Designing a minibinder against a Nocardia carrier domain

A surface that mixes exposed hydrocarbon with charged groups poses a chemical problem: a binder must cover the greasy parts without stripping water from charges it cannot pair. The site considered here, on a carrier domain-containing protein from Nocardia, was such a surface.

Target sequence: MYTDPRRNAVGSMLSSEELSDIVRSAVALALAVEPDEVTSDKLLIPELGAESIDFLDITFRLEQFLPISVPRDDLNEQAEDVFGAGAAVDTLRRLTPLGAYLVRERLLGVDLSKVEPGMRVEDVAALWTVRTWSGLCQRLLDTIPEKCQVCGGGRTFVRNADGEFHAECDSCATELTAVPGDELNQQWFEEIRELDEVARLVEQSRAQAAEAEAATAQASAPAPASAVAE

Starting binder, a helical protein of 89 residues: MTEEERRYVRLLLELIDEFKEEYERNKDTMDRKELYDFLDNSIARYKQLERILNFSNEAVTKQFMKFLIDVKDESTAAIKKREEEEKRQ

The two are predicted to dock like this:
């Protein structure tokens, strides 16, 4: 039987170097910059000039070459389906204690010193680095089963002639699939909601949400006479 | 895929065709702000239809994303060229 030499088994895992090369290439192509400018610690927005469409572009390119489904929904918006409205982002568009916790625990390769309650939600995207993308891809790849549920065979990655990676059983060639990114985030929220620390953060977040709502109402009303006397 | 789902796919594809027609009408005169407004508005309208239908389709979504990326690449190059020609006058 003739075998296409460009379709090769890679092994049970993608190396960190192979993944890094794919991520850097996707970022470089989406932003029209040279690959050697795209280092792991580079900030996509303030250092590489990314805009919101470029995040979608990177997602599209990554999904072409990797057997993953990148989350489509914003992490903090998704969290509100589990924890309630206002739990992660208040009405002033600022992270609550829960929102900050989610970013710190989920987003890899970001400057954690900047992730605090009160941070503007729009500024979270500005913390994304090239390493953040690599970490996300690796997290999704790690959900691909190591054992085939049909025959018990092992996972192998195969690269086709176009350079696209797929995962399959090394014995029966059944395709092995990653958990979709939105579903994986949902599973994670359900897991952490059982933690006492998360329950306390939800309570603290309600206090911030109430303050934000009160501040919004005060900005809409005439100044009270007592504020003038000070 | 059910007949209802085929109808939803057709509605999404028709919306993408509407975006393509709007782009073709405006592409020679859009500045950078108008380009990014067009991209953002197209994304918002596409997501709104998905919510109304309570339906999404991976292949159609990829088609839409490819269209947006092609528009971004084509239009930024064209805008840059027009701006350079205007400076020479």

Every structure and binding effect described here was computed, not measured.

The starting binder met the target with its second and third helices. From helix 2, Y36 lay against target E51 and I53, and I43 against target L56. From helix 3, L68 touched target I53, while M65, K66 and I69 gathered around target F60. Binder K72 formed salt bridges with target D54 and D57 and a hydrogen bond to the backbone of target A30. Each mutant was made from, and compared with, the best design so far, called the baseline.

The first mutant, A44→I in helix 2, left predicted binding about the same. Neither alanine nor the bulkier isoleucine held a contact with the target, so the extra hydrocarbon apparently had nothing to cover. It was not kept.

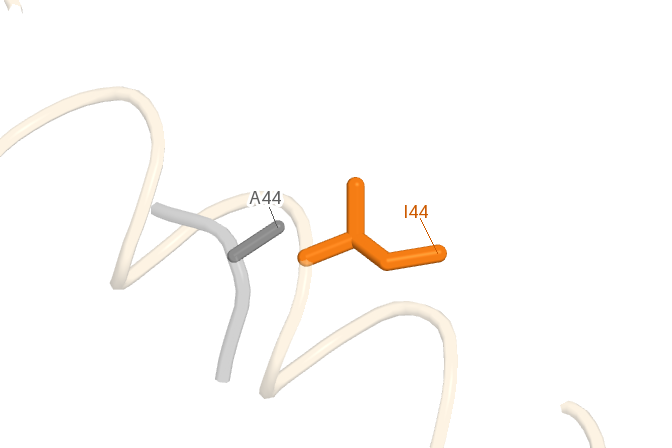
Binder A44→I, with the old side chain gray and the new one orange; target residues, blue in other close-ups, are too distant to appear. Throughout, dashed lines are the polar contacts of just the one model drawn; a bond that most other predictions lack is treated as absent in the text.

K66→I in helix 3 also came out level in the prediction, and the baseline stood. Both side chains rested on target F60, which suggests that the methylene groups of lysine served that ring about as well as isoleucine did.

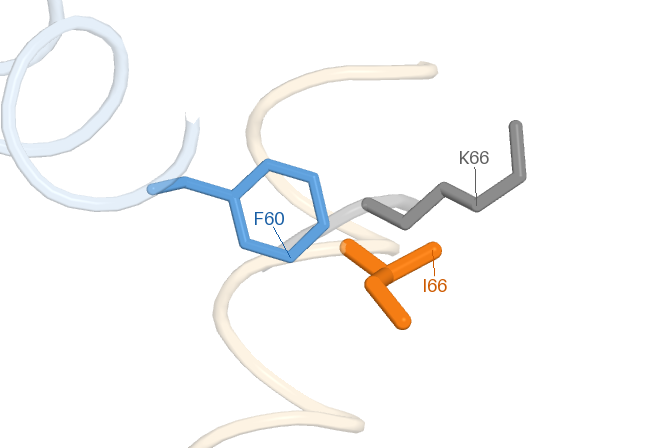
Binder K66→I beside target F60.

With K62→Q in helix 3, the modelled interaction was essentially unchanged. Charged or neutral, this residue only grazed target F60 and E63, and lysine stayed.

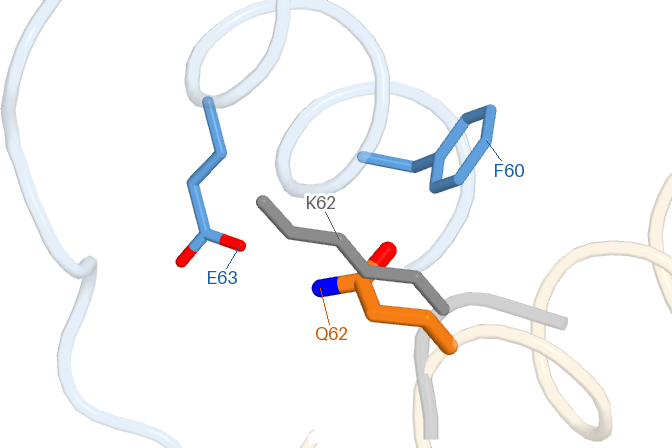
Binder K62→Q with target F60 and E63.

I43→Y in helix 2 was predicted to bind far better. Tyrosine lay against target L56, as isoleucine had, but the binder shifted: its Y36 gained a hydrogen bond to target D54, and its L68 left target I53. The larger, flatter side chain may have helped by reseating the binder, so that part of the benefit arose elsewhere. This mutant became the baseline.

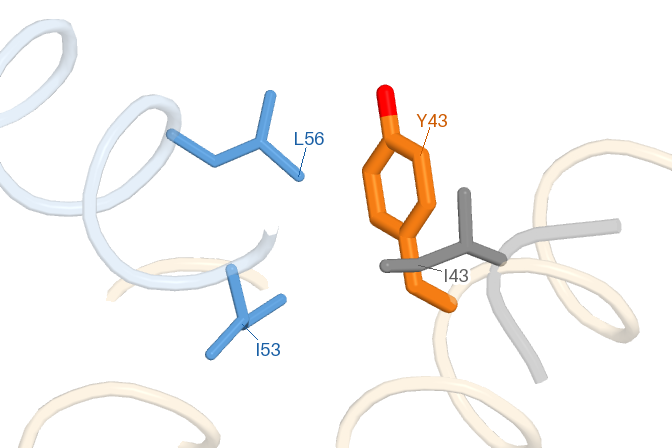
Binder I43→Y with target I53 and L56.

The next mutant combined Y36→F and L39→P in helix 2 with K62→Q, and it fell far behind in the prediction. No reliable bound arrangement emerged, and it was discarded. In the baseline, Y36 had hydrogen-bonded to target D54 and L39 had touched target I53. Phenylalanine lacks the hydroxyl for that bond, and proline tends to break helices. Either could have done the damage, whereas K62→Q alone had earlier been neutral.

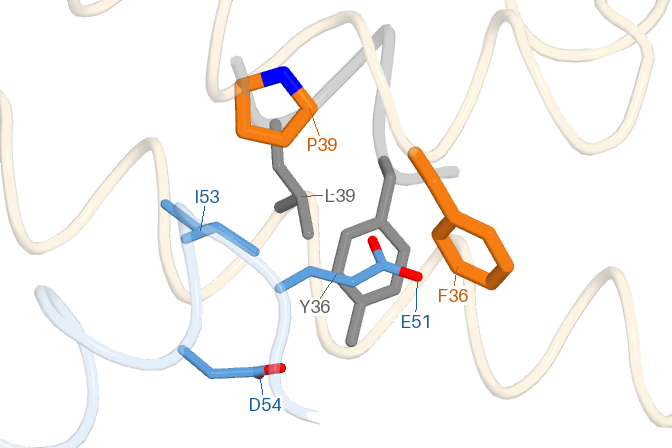
Binder Y36→F and L39→P with target E51, I53 and D54.

Y43→R made the modelled interaction much weaker. Arginine still reached target L56, and binder M65 joined it there, but the binder moved again and the bond from Y36 to target D54 disappeared. Isoleucine, tyrosine and arginine all touched L56, so the advantage of tyrosine probably lay in how it positioned the binder. Y43 was retained.

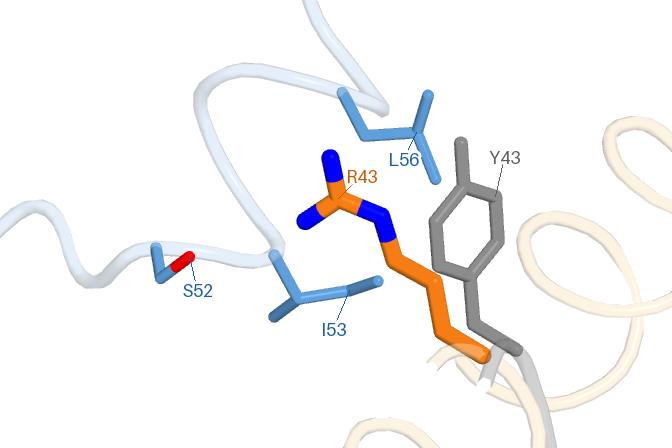
Binder Y43→R with target S52, I53 and L56.

I69→V in helix 3 was predicted to boost binding. Valine, one carbon smaller, kept the contacts with target D57 and F60, while binder M65 gained one with target L56. Less bulk here may have let the helix settle more snugly. V69 was carried forward.

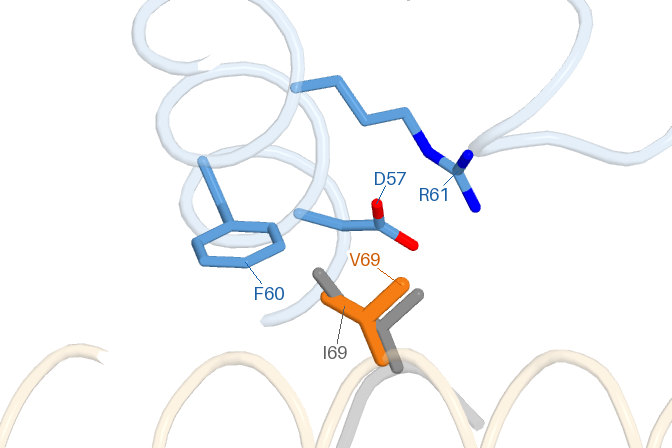
Binder I69→V with target D57, F60 and R61.

When R51→K in helix 2 was combined with L68→I and D73→E in helix 3, the modelled interface improved. Residue 51 had no lasting contact in either form, but I68 reached target I53, which L68 no longer did. Binder E73 kept the aspartate's salt bridge to target R61 without its closeness to the negative target D57. Elsewhere, binder Y43 gained target I53 and binder E58 paired with target R72, although binder D40 approached the like charge of target E51, and binder L39 and M65 each lost a contact. Better packing and relieved repulsion are both plausible causes, but no substitution was tested alone. All three entered the baseline.

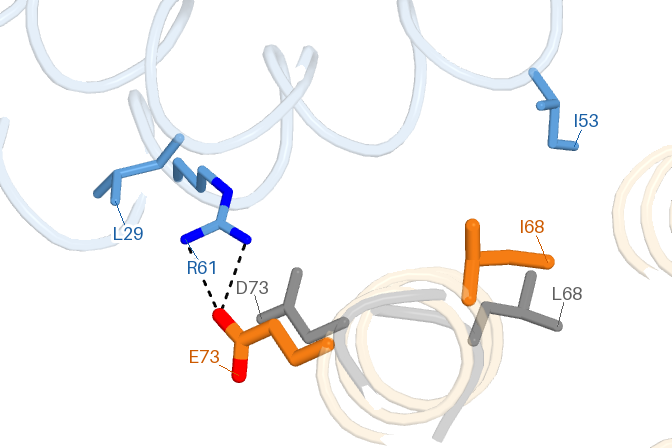
Binder D73→E and L68→I with target L29, I53 and R61.

A44→D made no appreciable difference to predicted binding and was set aside. Like alanine and isoleucine before it, aspartate found no steady partner on the target.

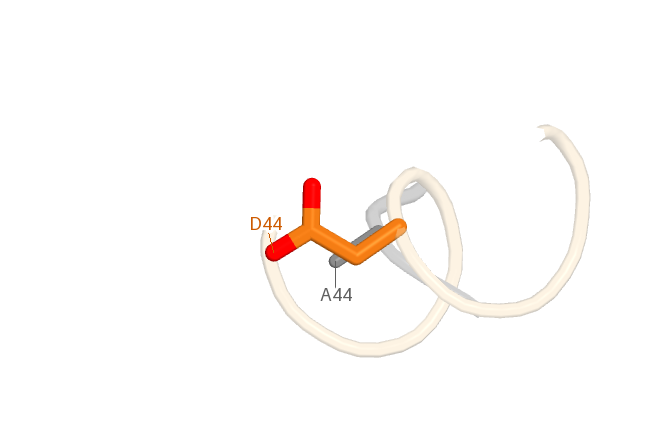
Binder A44→D, with no target residue near enough to draw.

The binder substitution E73→I was predicted to diminish binding. The salt bridge to target R61 gave way to a glancing touch, and a new bridge from binder K47 to target D73 evidently did not compensate. A carboxylate seemed the better partner for that arginine, and E73 stayed.

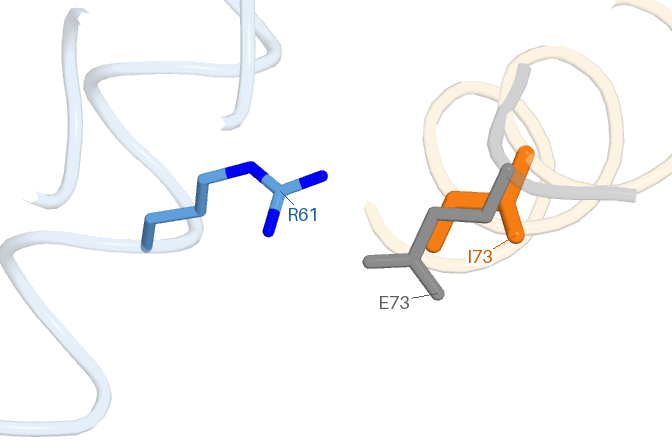
Binder E73→I beside target R61.

A mutant carrying D40→V and K47→R in helix 2 and E58→D in helix 3 was predicted to bind worse. V40 traded repulsion from target E51 for packing against target I53, and R47 paired with target D73. The shorter D58 escaped the like charge of target E63 but lost the bridge to target R72. Binder L39 regained target I53 as Y43 left it, and the links from Y36 to target D54 and from K62 to target E63 broke. These losses may have outweighed the local gains, and the baseline was kept.

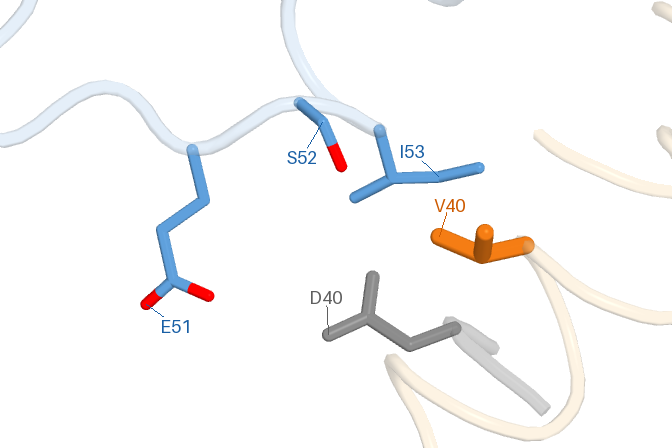
Binder D40→V with target E51, S52 and I53.

F64→I in helix 3 neither strengthened nor weakened the modelled interaction noticeably. Phenylalanine had only brushed target L56, and isoleucine made no stable contact. Binder L39 and K62 picked up target I53 and F60, respectively, to no net effect, so F64 remained.

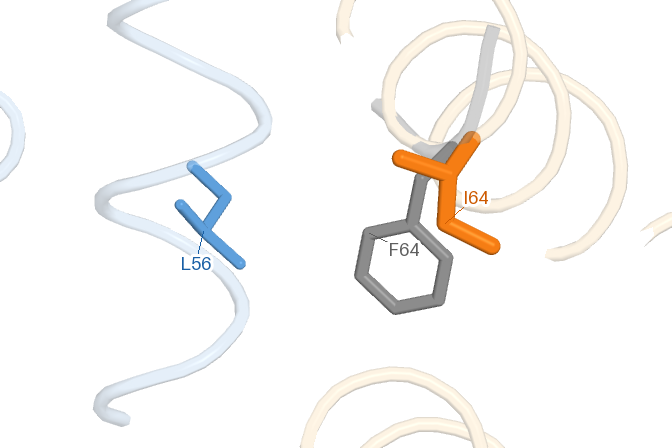
Binder F64→I near target L56.

V9→T in helix 1, together with E58→D and T61→M in helix 3, came out ahead in the prediction. Residue 9 stayed clear of the target, and residue 61 only skimmed target R72 in either form. This time D58 kept the salt bridge to target R72 while avoiding target E63. That is an attractive explanation, but the same substitution had lost the bridge in other company, and its effect was never isolated. All three substitutions were adopted.

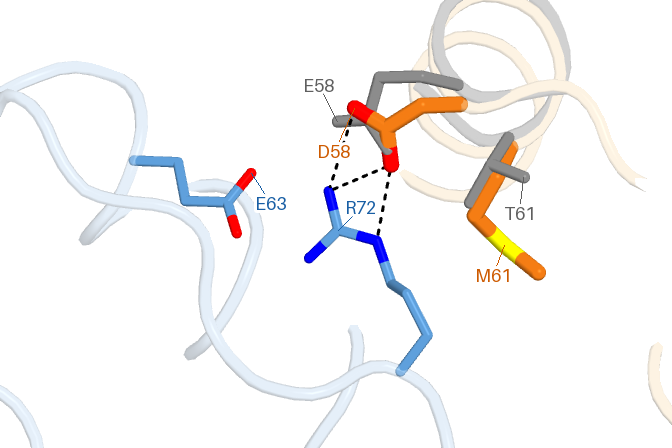
Binder E58→D and T61→M with target E63 and R72.

With E21→A in helix 1 and N41→D and K47→R in helix 2, the modelled interface deteriorated. Residues 21 and 41 had no steady target partners before or after. K47 by now bridged to target D73, and arginine kept that bridge while also leaning on target R72. Binder D40 exchanged its closeness to target E51 for a hydrogen bond to target S52, and L39 met target I53. However, Y36 lost its packing against target D54, and Y43 against target I53. Disturbing the two tyrosines may have been the greater cost, though no single substitution can be blamed. None was kept.

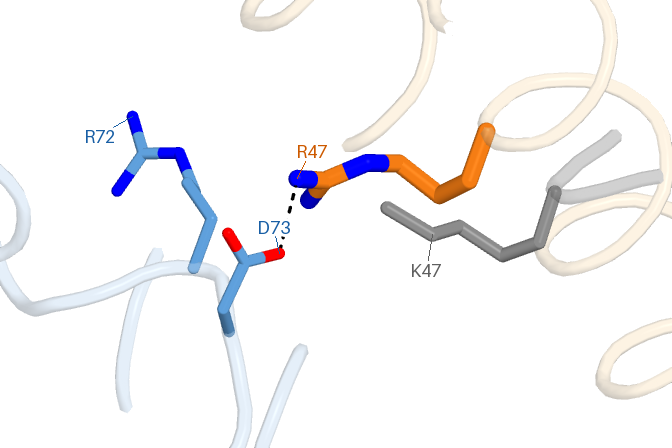
Binder K47→R with target R72 and D73.

D40→V on its own weakened the modelled interaction. It removed a negative charge near target E51, but valine made only faint contact with target S52 and I53. Binder L39 gained target I53, while binder K62 lost its bridge to target E63, as it had in the earlier V40 mutant. Removing an apparent repulsion may thus have carried a price across the interface. D40 stayed.

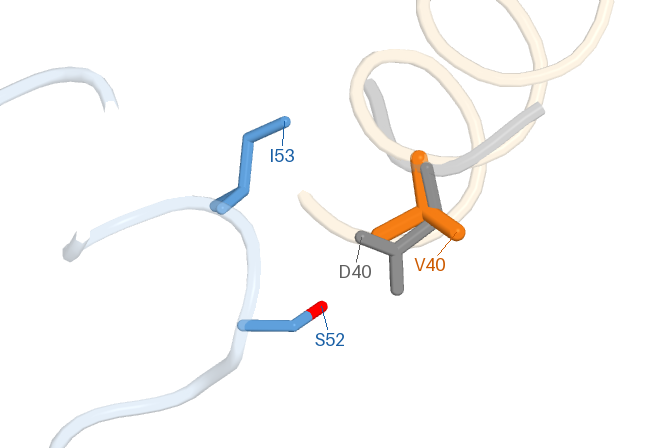
Binder D40→V with target S52 and I53.

V69→I, a return to the starting residue, was predicted to bind far worse. Isoleucine touched target R61 as well as D57 and F60, and binder L39 and D40 gained contacts with target I53 and S52. Yet Y36 and Y43 again lost their packing against target D54 and I53. Together with the earlier forward substitution, this suggested a tight space where one extra carbon disturbed the fit. Valine was retained.

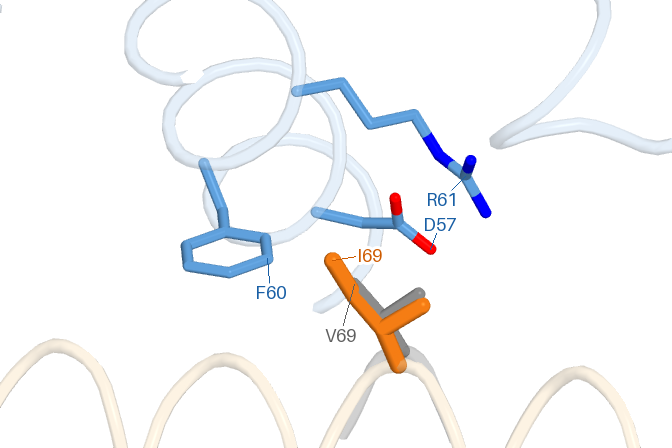
Binder V69→I with target D57, F60 and R61.

K72→T in helix 3 was predicted to diminish binding sharply, and the binder could no longer be placed with confidence. Lysine had bridged target D54 and D57 and hydrogen-bonded to the backbone of target A30. Short, uncharged threonine presumably could not replace that network, and it was rejected.

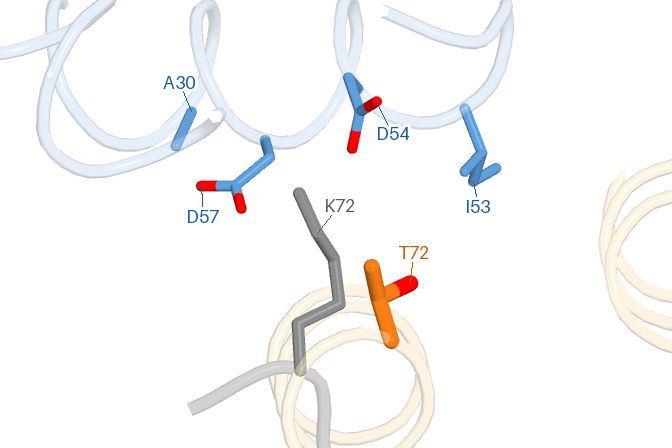
Binder K72→T with target A30, I53, D54 and D57.

The best design overall carried V9→T, I43→Y, R51→K, E58→D, T61→M, L68→I, I69→V and D73→E. It was predicted to bind far better than the start, with a confidently modelled interface.

Final sequence: MTEEERRYTRLLLELIDEFKEEYERNKDTMDRKELYDFLDNSYARYKQLEKILNFSNDAVMKQFMKFIVDVKEESTAAIKKREEEEKRQ

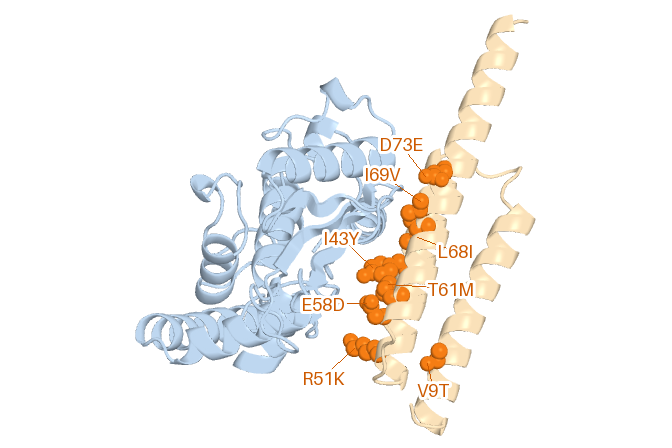
The final complex, with the target pale blue, the binder pale orange and the side chains that differ from the start as orange spheres.

For this target, the predictions favored a closely fitted cover for its hydrophobic I53, L56 and F60. On binder helix 2, that meant tyrosine at 43, lying across target I53 and L56, and tyrosine at 36, hydrogen-bonded to target D54. On helix 3, it meant valine rather than isoleucine at 69, with M65 and I68 completing the packing.

Around that patch, the predictions favored complementary charges, above all lysine at binder position 72 for target D54 and D57, and an acid at 73 for target R61. Binder K47, D58 and K62 added salt bridges whose separate value was less certain, while positions 44, 64 and 66 tolerated the substitutions tried. The predictions argued against isoleucine or arginine at 43, extra bulk at 69, loss of charge at 72 or 73, and valine at 40, and they disfavored the mutant that paired F36 with a proline inside helix 2. New contacts were generally a poor trade in the models when they displaced those of the two tyrosines.